Engineer: The target is a DUF3168 domain-containing protein from Myroides, with this sequence: MREVSEMLYKYFTSSEVFKKEMEEKLFPIYASEAKEFPFAVYNIGEVPYLTKDARSFPITLSLCYQPESYLSAIDFADKMKELVEEMDNAEWMSSQTVFDDESQYMYVNINFNVIQ

The starting design is a 94-residue minibinder: SSEVRQRAIARLEPLKRRLRAVHDAGGASDAEYLRLFREVYERARPALREARAEGLGLEEYYREFLDVARKRGVETAAVVFLSLLAYFQRELAQ

This is the structural model for those sequences.
């Protein structure tokens, strides 16, 4: 799990496409600091057995935007799909666009699996 | 005035609830969504005009919004419309 977290951070924050939009603002979910929009957060799950030698880690990467920036959010989500599809050990699953009533902000959730 | 802006904020709230209800229920057709979007637009417009908030760009938003529905699907577009109505409420509250 820590290895997956470190791989995700290095992969995305070294991408020029990601850096242009998000700089290095990629954080694990529930990081305590207030963040300036836009930013990304990730959550790592675990499915114990893909094979006895490999494990699947379901990832949700949330792209977080102010509501007036909706075009940037959906445009960047397309670029994120390309970045995930270029990742050697990843399988794209889905995305969802969400408006959160509590925060009143917009998110795009990017779901994919990492095999390690 | 503050009262007119608060009234406009209140008029936008049921539009947000209706968009959310249709989106969360699932199963609505493209035609049903497009009718809902038009109704939301037509009801939001006089609320913004009364508050002298046409400058927030609802008309330009609606055109872009139809592009989102065509390119990304009506369910994504509904979330975008919710997001923009929330933005309008925030601007009216200032």
């Amino acid at each position: 799990m820590r290895e997956v977290s470190e791989m995700l951070y290095k992969y995305f924050t070294s991408s020029e496409v990601f850096k242009k939009e998000m700089e290095e603002k990629l954080f694990p979910i529930y990081a305590s600091e207030a963040k300036e929009f836009p930013f990304a957060v990730y959550n790592i799950g675990e499915v114990p057995y893909l094979t006895k030698d490999a494990r699947s880690f379901p990832i949700t990467l949330s792209l977080c935007y102010q509501p007036e920036s909706y075009l940037s959010a959906i445009d960047f989500a397309d670029k994120m799909k390309e970045l995930v599809e270029e990742m050697d050990n990843a399988e794209w699953m889905s995305s969802q666009t969400v408006f959160d009533d509590e925060s009143q902000y917009m998110y795009v959730n990017i779901n994919f699996n990492v095999i390690q | 005035s503050s009262e007119v802006r608060q009234r406009a904020i209140a008029r936008l709230e049921p539009l947000k609830r209706r968009l959310r209800a249709v989106h969360d229920a699932g199963g609505a057709s493209d035609a049903e969504y497009l009718r809902l979007f038009r109704e939301v637009y037509e009801r939001a417009r006089p609320a913004l005009r009364e508050a002298r908030a046409e400058g927030l760009g609802l008309e330009e938003y609606y055109r872009e919004f139809l592009d989102v529905a065509r390119k990304r699907g009506v369910e994504t577009a509904a979330v975008v419309f919710l997001s923009l109505l929330a933005y309008f409420q925030r601007e009216l509250a200032q």

Which part of the target are we looking at?

Analyst: The site spans helical residues Tyr70, Leu71, Ile74, Asp75 and Asp78, strand residues Thr97 to Phe99, Gln104 and Met106, and loop residues Gln66 to Glu68 and Asp101. All structures and binding effects here are computed estimates, not measurements.

Engineer: With the start as our baseline, is R20F+S83G a worse binder?

Analyst: Yes, it is predicted to bind worse. Helix 1 trades a positive charge for a ring, and helix 4 gains a flexible glycine. Neither design has a reliable position on the target, so contacts cannot explain the difference.

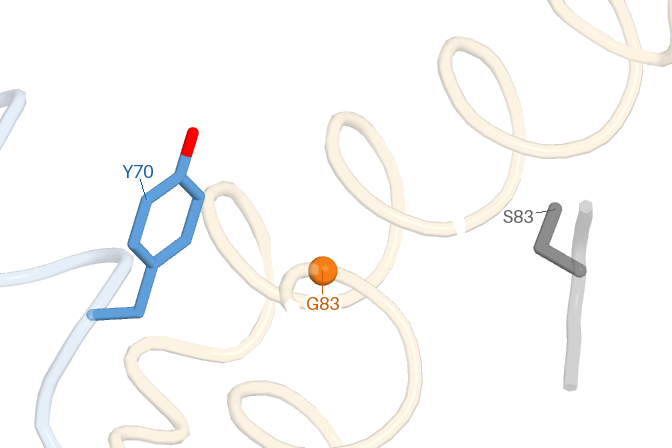
S83G near target Tyr70, with the old binder laid onto the new pose, the old side chain gray, the new one orange and the target blue. The close-ups each come from a single predicted structure, whose polar contacts are dashed; only those that persist from model to model count as bonds in the text.

Engineer: What happens to binding with V80D+R90W?

Analyst: Predicted binding decreases. On helix 4, a hydrophobic valine becomes acidic and an arginine becomes a bulky aromatic. The placement stays uncertain, and neither mutation can be singled out here.

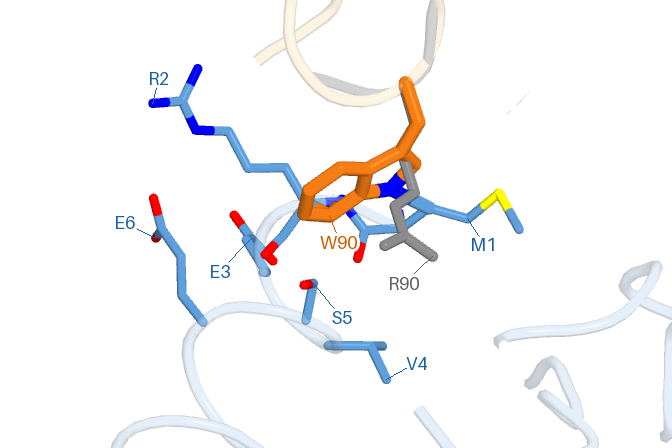
R90W with target Met1 to Glu6, the old binder overlaid on the new pose.

Engineer: Does A86L bind more tightly than the baseline?

Analyst: No, less tightly in the model. Leucine adds hydrophobic bulk to helix 4 without settling the binder onto the target.

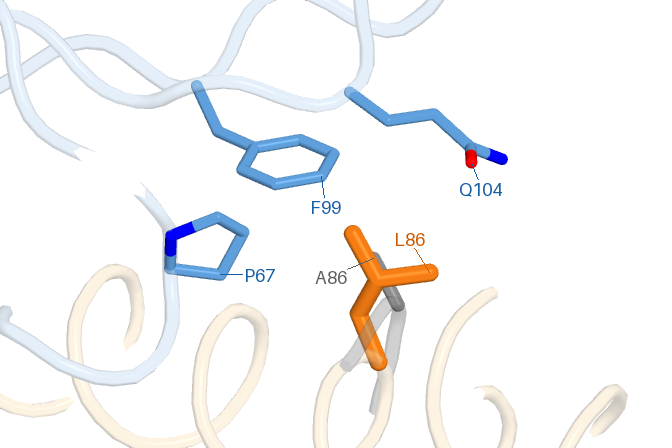
A86L with target Pro67, Phe99 and Gln104.

Engineer: Does S83Y+L84W show enhanced affinity?

Analyst: No, its computed affinity is diminished. Two adjacent helix 4 positions become large aromatics, but there is no trustworthy pose in which to judge their fit.

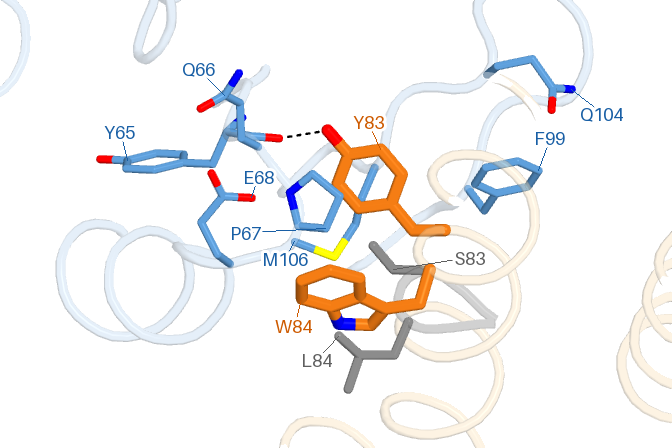
S83Y+L84W with target Tyr65 to Glu68, Phe99, Gln104 and Met106.

Engineer: Is Y61L+L82F a weaker or stronger partner?

Analyst: Weaker, the prediction suggests. Helix 3 loses a ring and its hydroxyl while helix 4 gains a ring, and the docking remains unresolved.

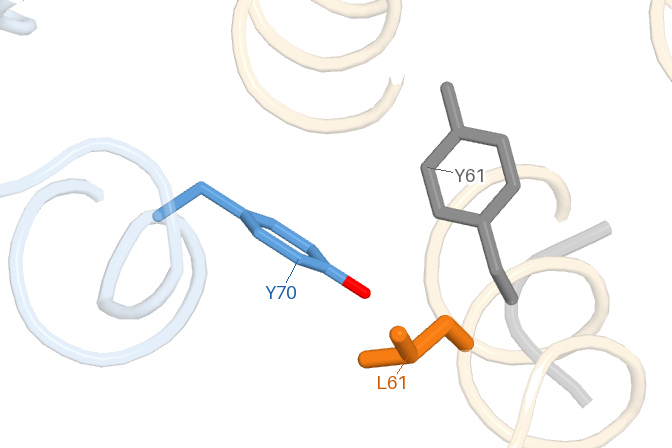
Y61L with target Tyr70.

Engineer: Should I prioritize A86Y?

Analyst: No, expected binding falls. Like leucine, tyrosine enlarges this small helix 4 residue. Size may be the problem, though no dependable contacts confirm it.

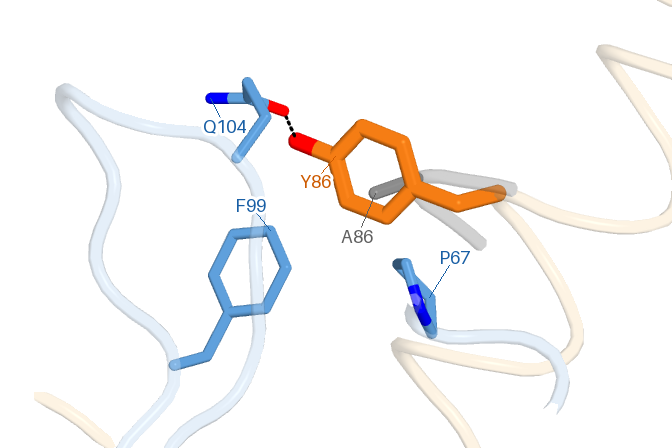
A86Y with target Pro67, Phe99 and Gln104.

Engineer: Is the binder worse after S83H?

Analyst: Yes, modelled binding is worse. An imidazole ring replaces a small hydroxyl on helix 4, and what it would touch is unclear.

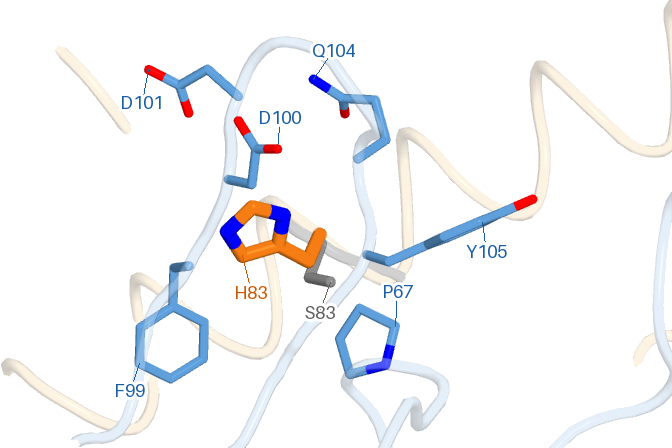
S83H with target Pro67, Phe99 and Gln104, the old binder overlaid on the new pose.

Engineer: Suppose I introduce E64I. What happens?

Analyst: Binding is predicted to decrease. Helix 3 exchanges a negative charge for a branched hydrocarbon, again without a convincing pose.

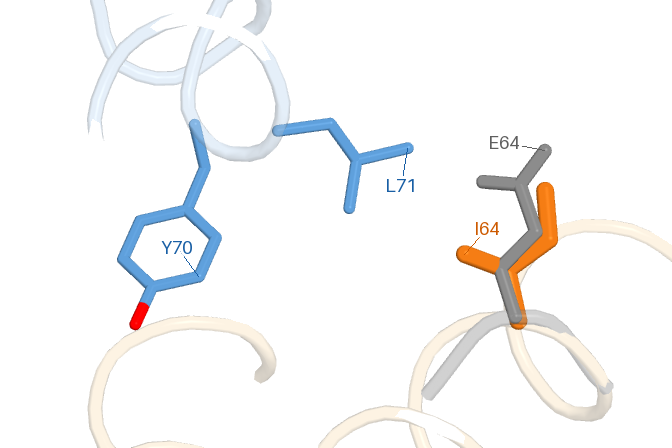
E64I with target Tyr70 and Leu71.

Engineer: Does V80F hold the target more tightly?

Analyst: No, less tightly, by the prediction. This helix 4 position stays hydrophobic but grows considerably, and the binder's location remains in doubt.

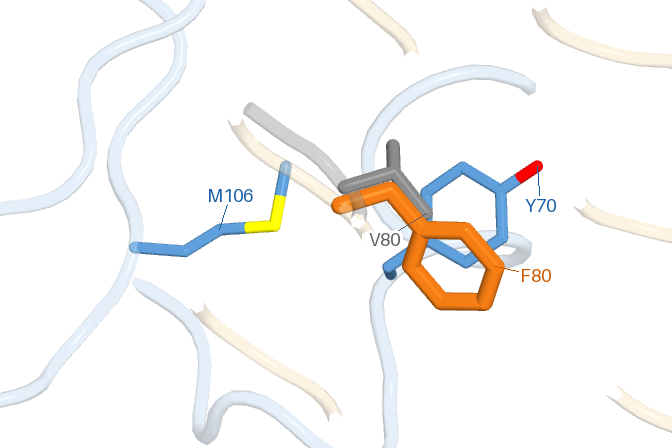
V80F with target Tyr70 and Met106.

Engineer: Is affinity enhanced with V80M+Y87N?

Analyst: No, it is predicted to be diminished. Helix 4 gains a longer, flexible side chain and swaps an aromatic for a small amide. No reliable contacts separate their effects.

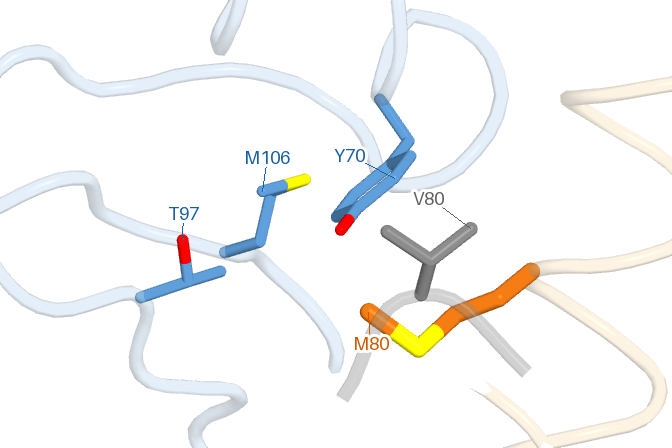
V80M with target Tyr70, Thr97 and Met106.

Engineer: Is V80D alone weaker or stronger?

Analyst: Weaker in the model, so it is unfavorable even without R90W. Aspartate is a poor helix former and costly to bury, but without a settled pose either reason is conjecture. The start remains the baseline.

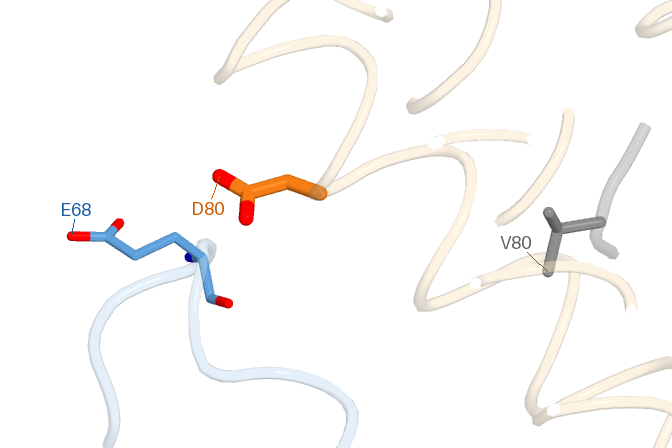
V80D with target Glu68, the old binder overlaid on the new pose.

Engineer: Does Y61H deserve priority?

Analyst: Yes, predicted binding rises sharply, and the binder now adopts a well-defined pose. His61 on helix 3 rests against target Glu68 and Tyr70 and hydrogen-bonds to Tyr70, including through a backbone interaction. The smaller polar ring may fit where tyrosine cannot. This becomes the baseline.

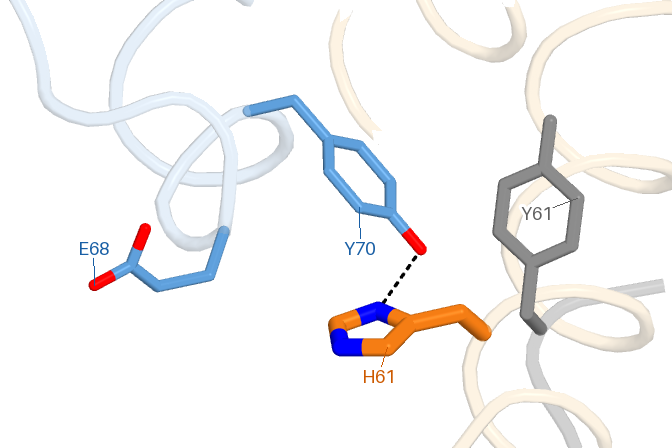
Y61H with target Glu68 and Tyr70.

Engineer: Is V79Y+V80L worse than that baseline?

Analyst: Yes, it is predicted to bind far worse. In the baseline's helix 4, Val79 lies along target Thr97, Val98 and Phe99, while Val80 meets target Tyr70. Enlarging both loses the defined pose, plausibly through crowding, though either could be responsible.

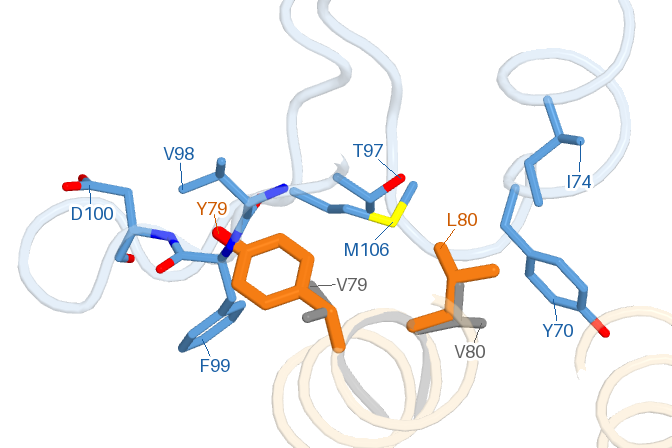
V79Y+V80L laid onto the earlier pose, with target Tyr70, Ile74 and Thr97 to Phe99.

Engineer: What does R72H+S83A do to binding?

Analyst: Computed binding increases. On helix 3, His72 keeps arginine's contact with target Ile74 but gives up the salt bridge to Asp78. On helix 4, Ala83 touches target Pro67 and Phe99, whereas serine touches Phe99 and Met106.

Elsewhere, binder Val80 reaches target Ile74, and binder Arg90 forms a salt bridge with Glu68. Binder His61 loses its Glu68 contact and backbone bond to Tyr70, and binder Glu64 stops leaning on Tyr70. This comparison cannot divide the credit, and both mutations enter the baseline.

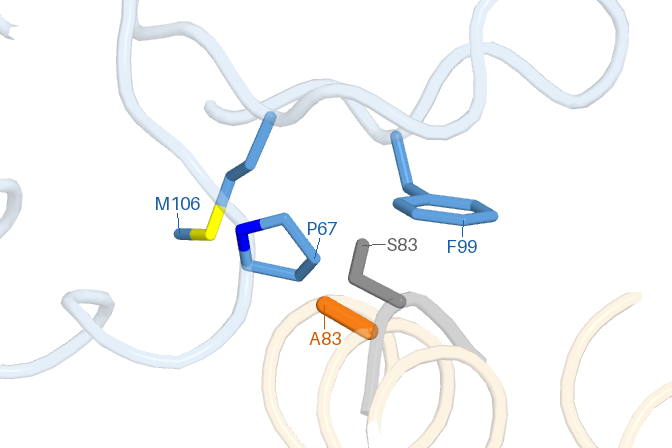
S83A with target Pro67, Phe99 and Met106.

Engineer: Does adding V80A make binding tighter?

Analyst: Yes, tighter in the prediction. Alanine keeps valine's contact with target Tyr70 and loses Ile74, while binder Thr76, a turn away on helix 4, gains target Ile74 and Thr97. A smaller side chain may let the helix settle closer, consistent with phenylalanine faring poorly here. V80A is carried forward.

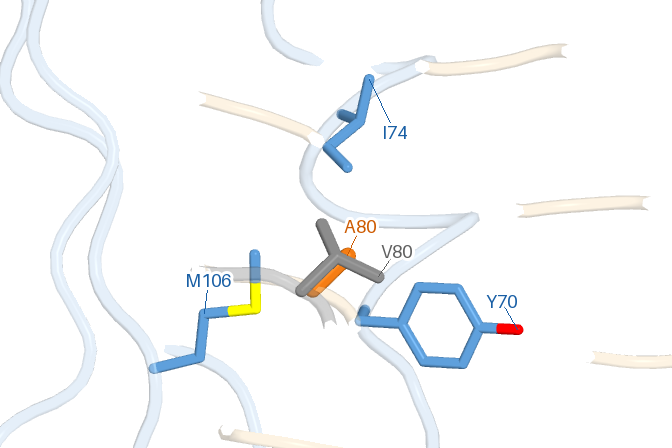
V80A with target Tyr70, Ile74 and Met106.

Engineer: Does H61L+A83V enhance affinity?

Analyst: No, expected affinity is greatly diminished, and the pose becomes unreliable. Leucine cannot reproduce histidine's side-chain hydrogen bonding at target Tyr70, and valine adds branching where alanine meets target Pro67 and Phe99. Either might account for the loss, and neither is kept.

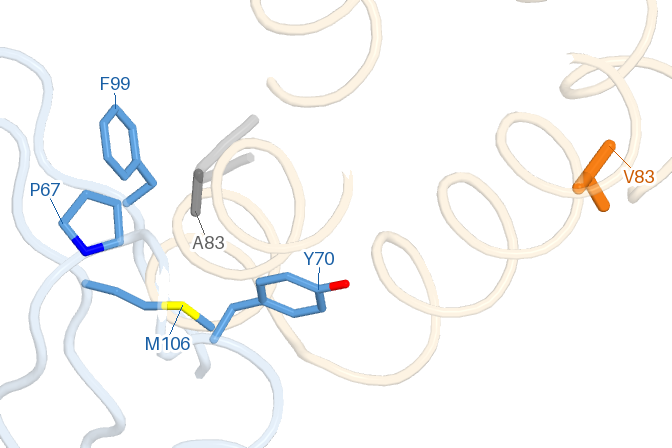
A83V laid onto the earlier pose, with target Pro67, Tyr70, Phe99 and Met106.

Engineer: Is the reversal A83S a weaker or stronger partner?

Analyst: Apparently neither, as predicted binding is about the same. Serine retains the contacts with target Pro67 and Phe99 and hydrogen-bonds to Pro67's backbone, while binder Arg90 gains a hydrogen bond to target Gln66. These bonds may only repay the cost of shedding water. The baseline keeps Ala83, but the result hints that R72H drives the earlier paired gain.

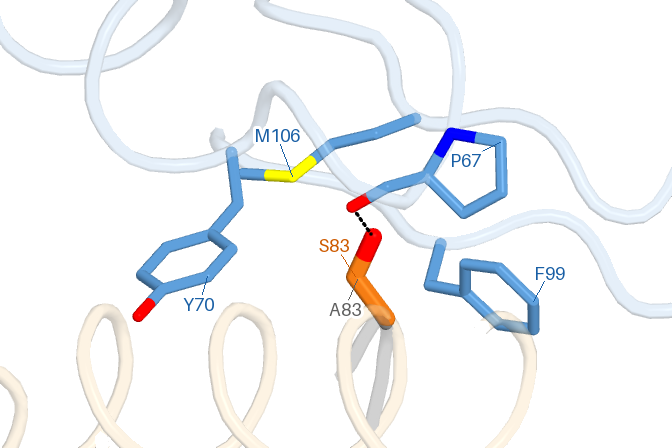
A83S with target Pro67, Tyr70, Phe99 and Met106.

Engineer: Should I prioritize F65I+A83S?

Analyst: Yes, modelled binding rises. Ile65 on helix 3 sits against target Tyr70, as phenylalanine does, and Ser83 again adds the bond to Pro67's backbone. Binder Glu64 loses contact with target Leu71. Since A83S alone changes little, F65I probably supplies the gain, at least alongside serine, though the contacts do not show why. Both are kept.

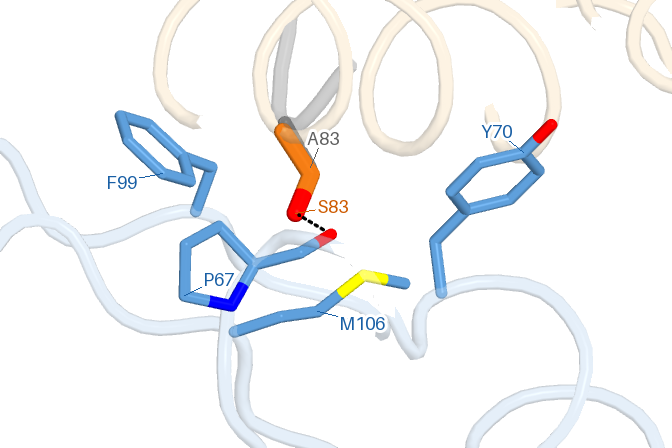
A83S with target Pro67, Tyr70, Phe99 and Met106.

Engineer: Which design is best overall?

Analyst: That one, which is predicted to bind far better than the start. With Ser83 restored, it amounts to Y61H+F65I+R72H+V80A: SSEVRQRAIARLEPLKRRLRAVHDAGGASDAEYLRLFREVYERARPALREARAEGLGLEEHYREILDVARKHGVETAAVAFLSLLAYFQRELAQ

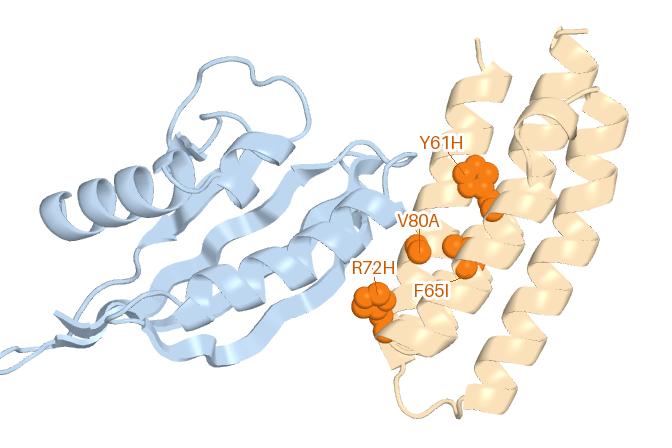
The whole complex, with the target pale blue, the binder pale orange and the side chains that differ from the start as orange spheres.

Engineer: What does this target want from a binder?

Analyst: The predictions favor close packing around target Tyr70, Ile74 and Phe99. At Tyr70, they favor a hydrogen-bonding histidine at binder position 61, a branched aliphatic at 65 and a small alanine at 80, supported by Glu64 and Leu84. Binder Val68, His72 and Thr76 cover Ile74, with His72 also hydrogen-bonding to target Asp78. Binder Val79, Leu82, Ala86 and a serine or alanine at 83 cover Phe99.

Around that core, binder Tyr87 lies against target Pro67 and Glu68. Binder Arg90 and Arg20 form salt bridges with target Glu68 and Asp101, respectively, and binder Lys16 hydrogen-bonds to target Gln104.

The predictions argue against tyrosine or leucine at 61, aspartate at 80, and extra bulk at 79, 80, 83 or 86. Several of those warnings rest on paired mutations or uncertain poses, but together they favor keeping this face of helix 4 compact.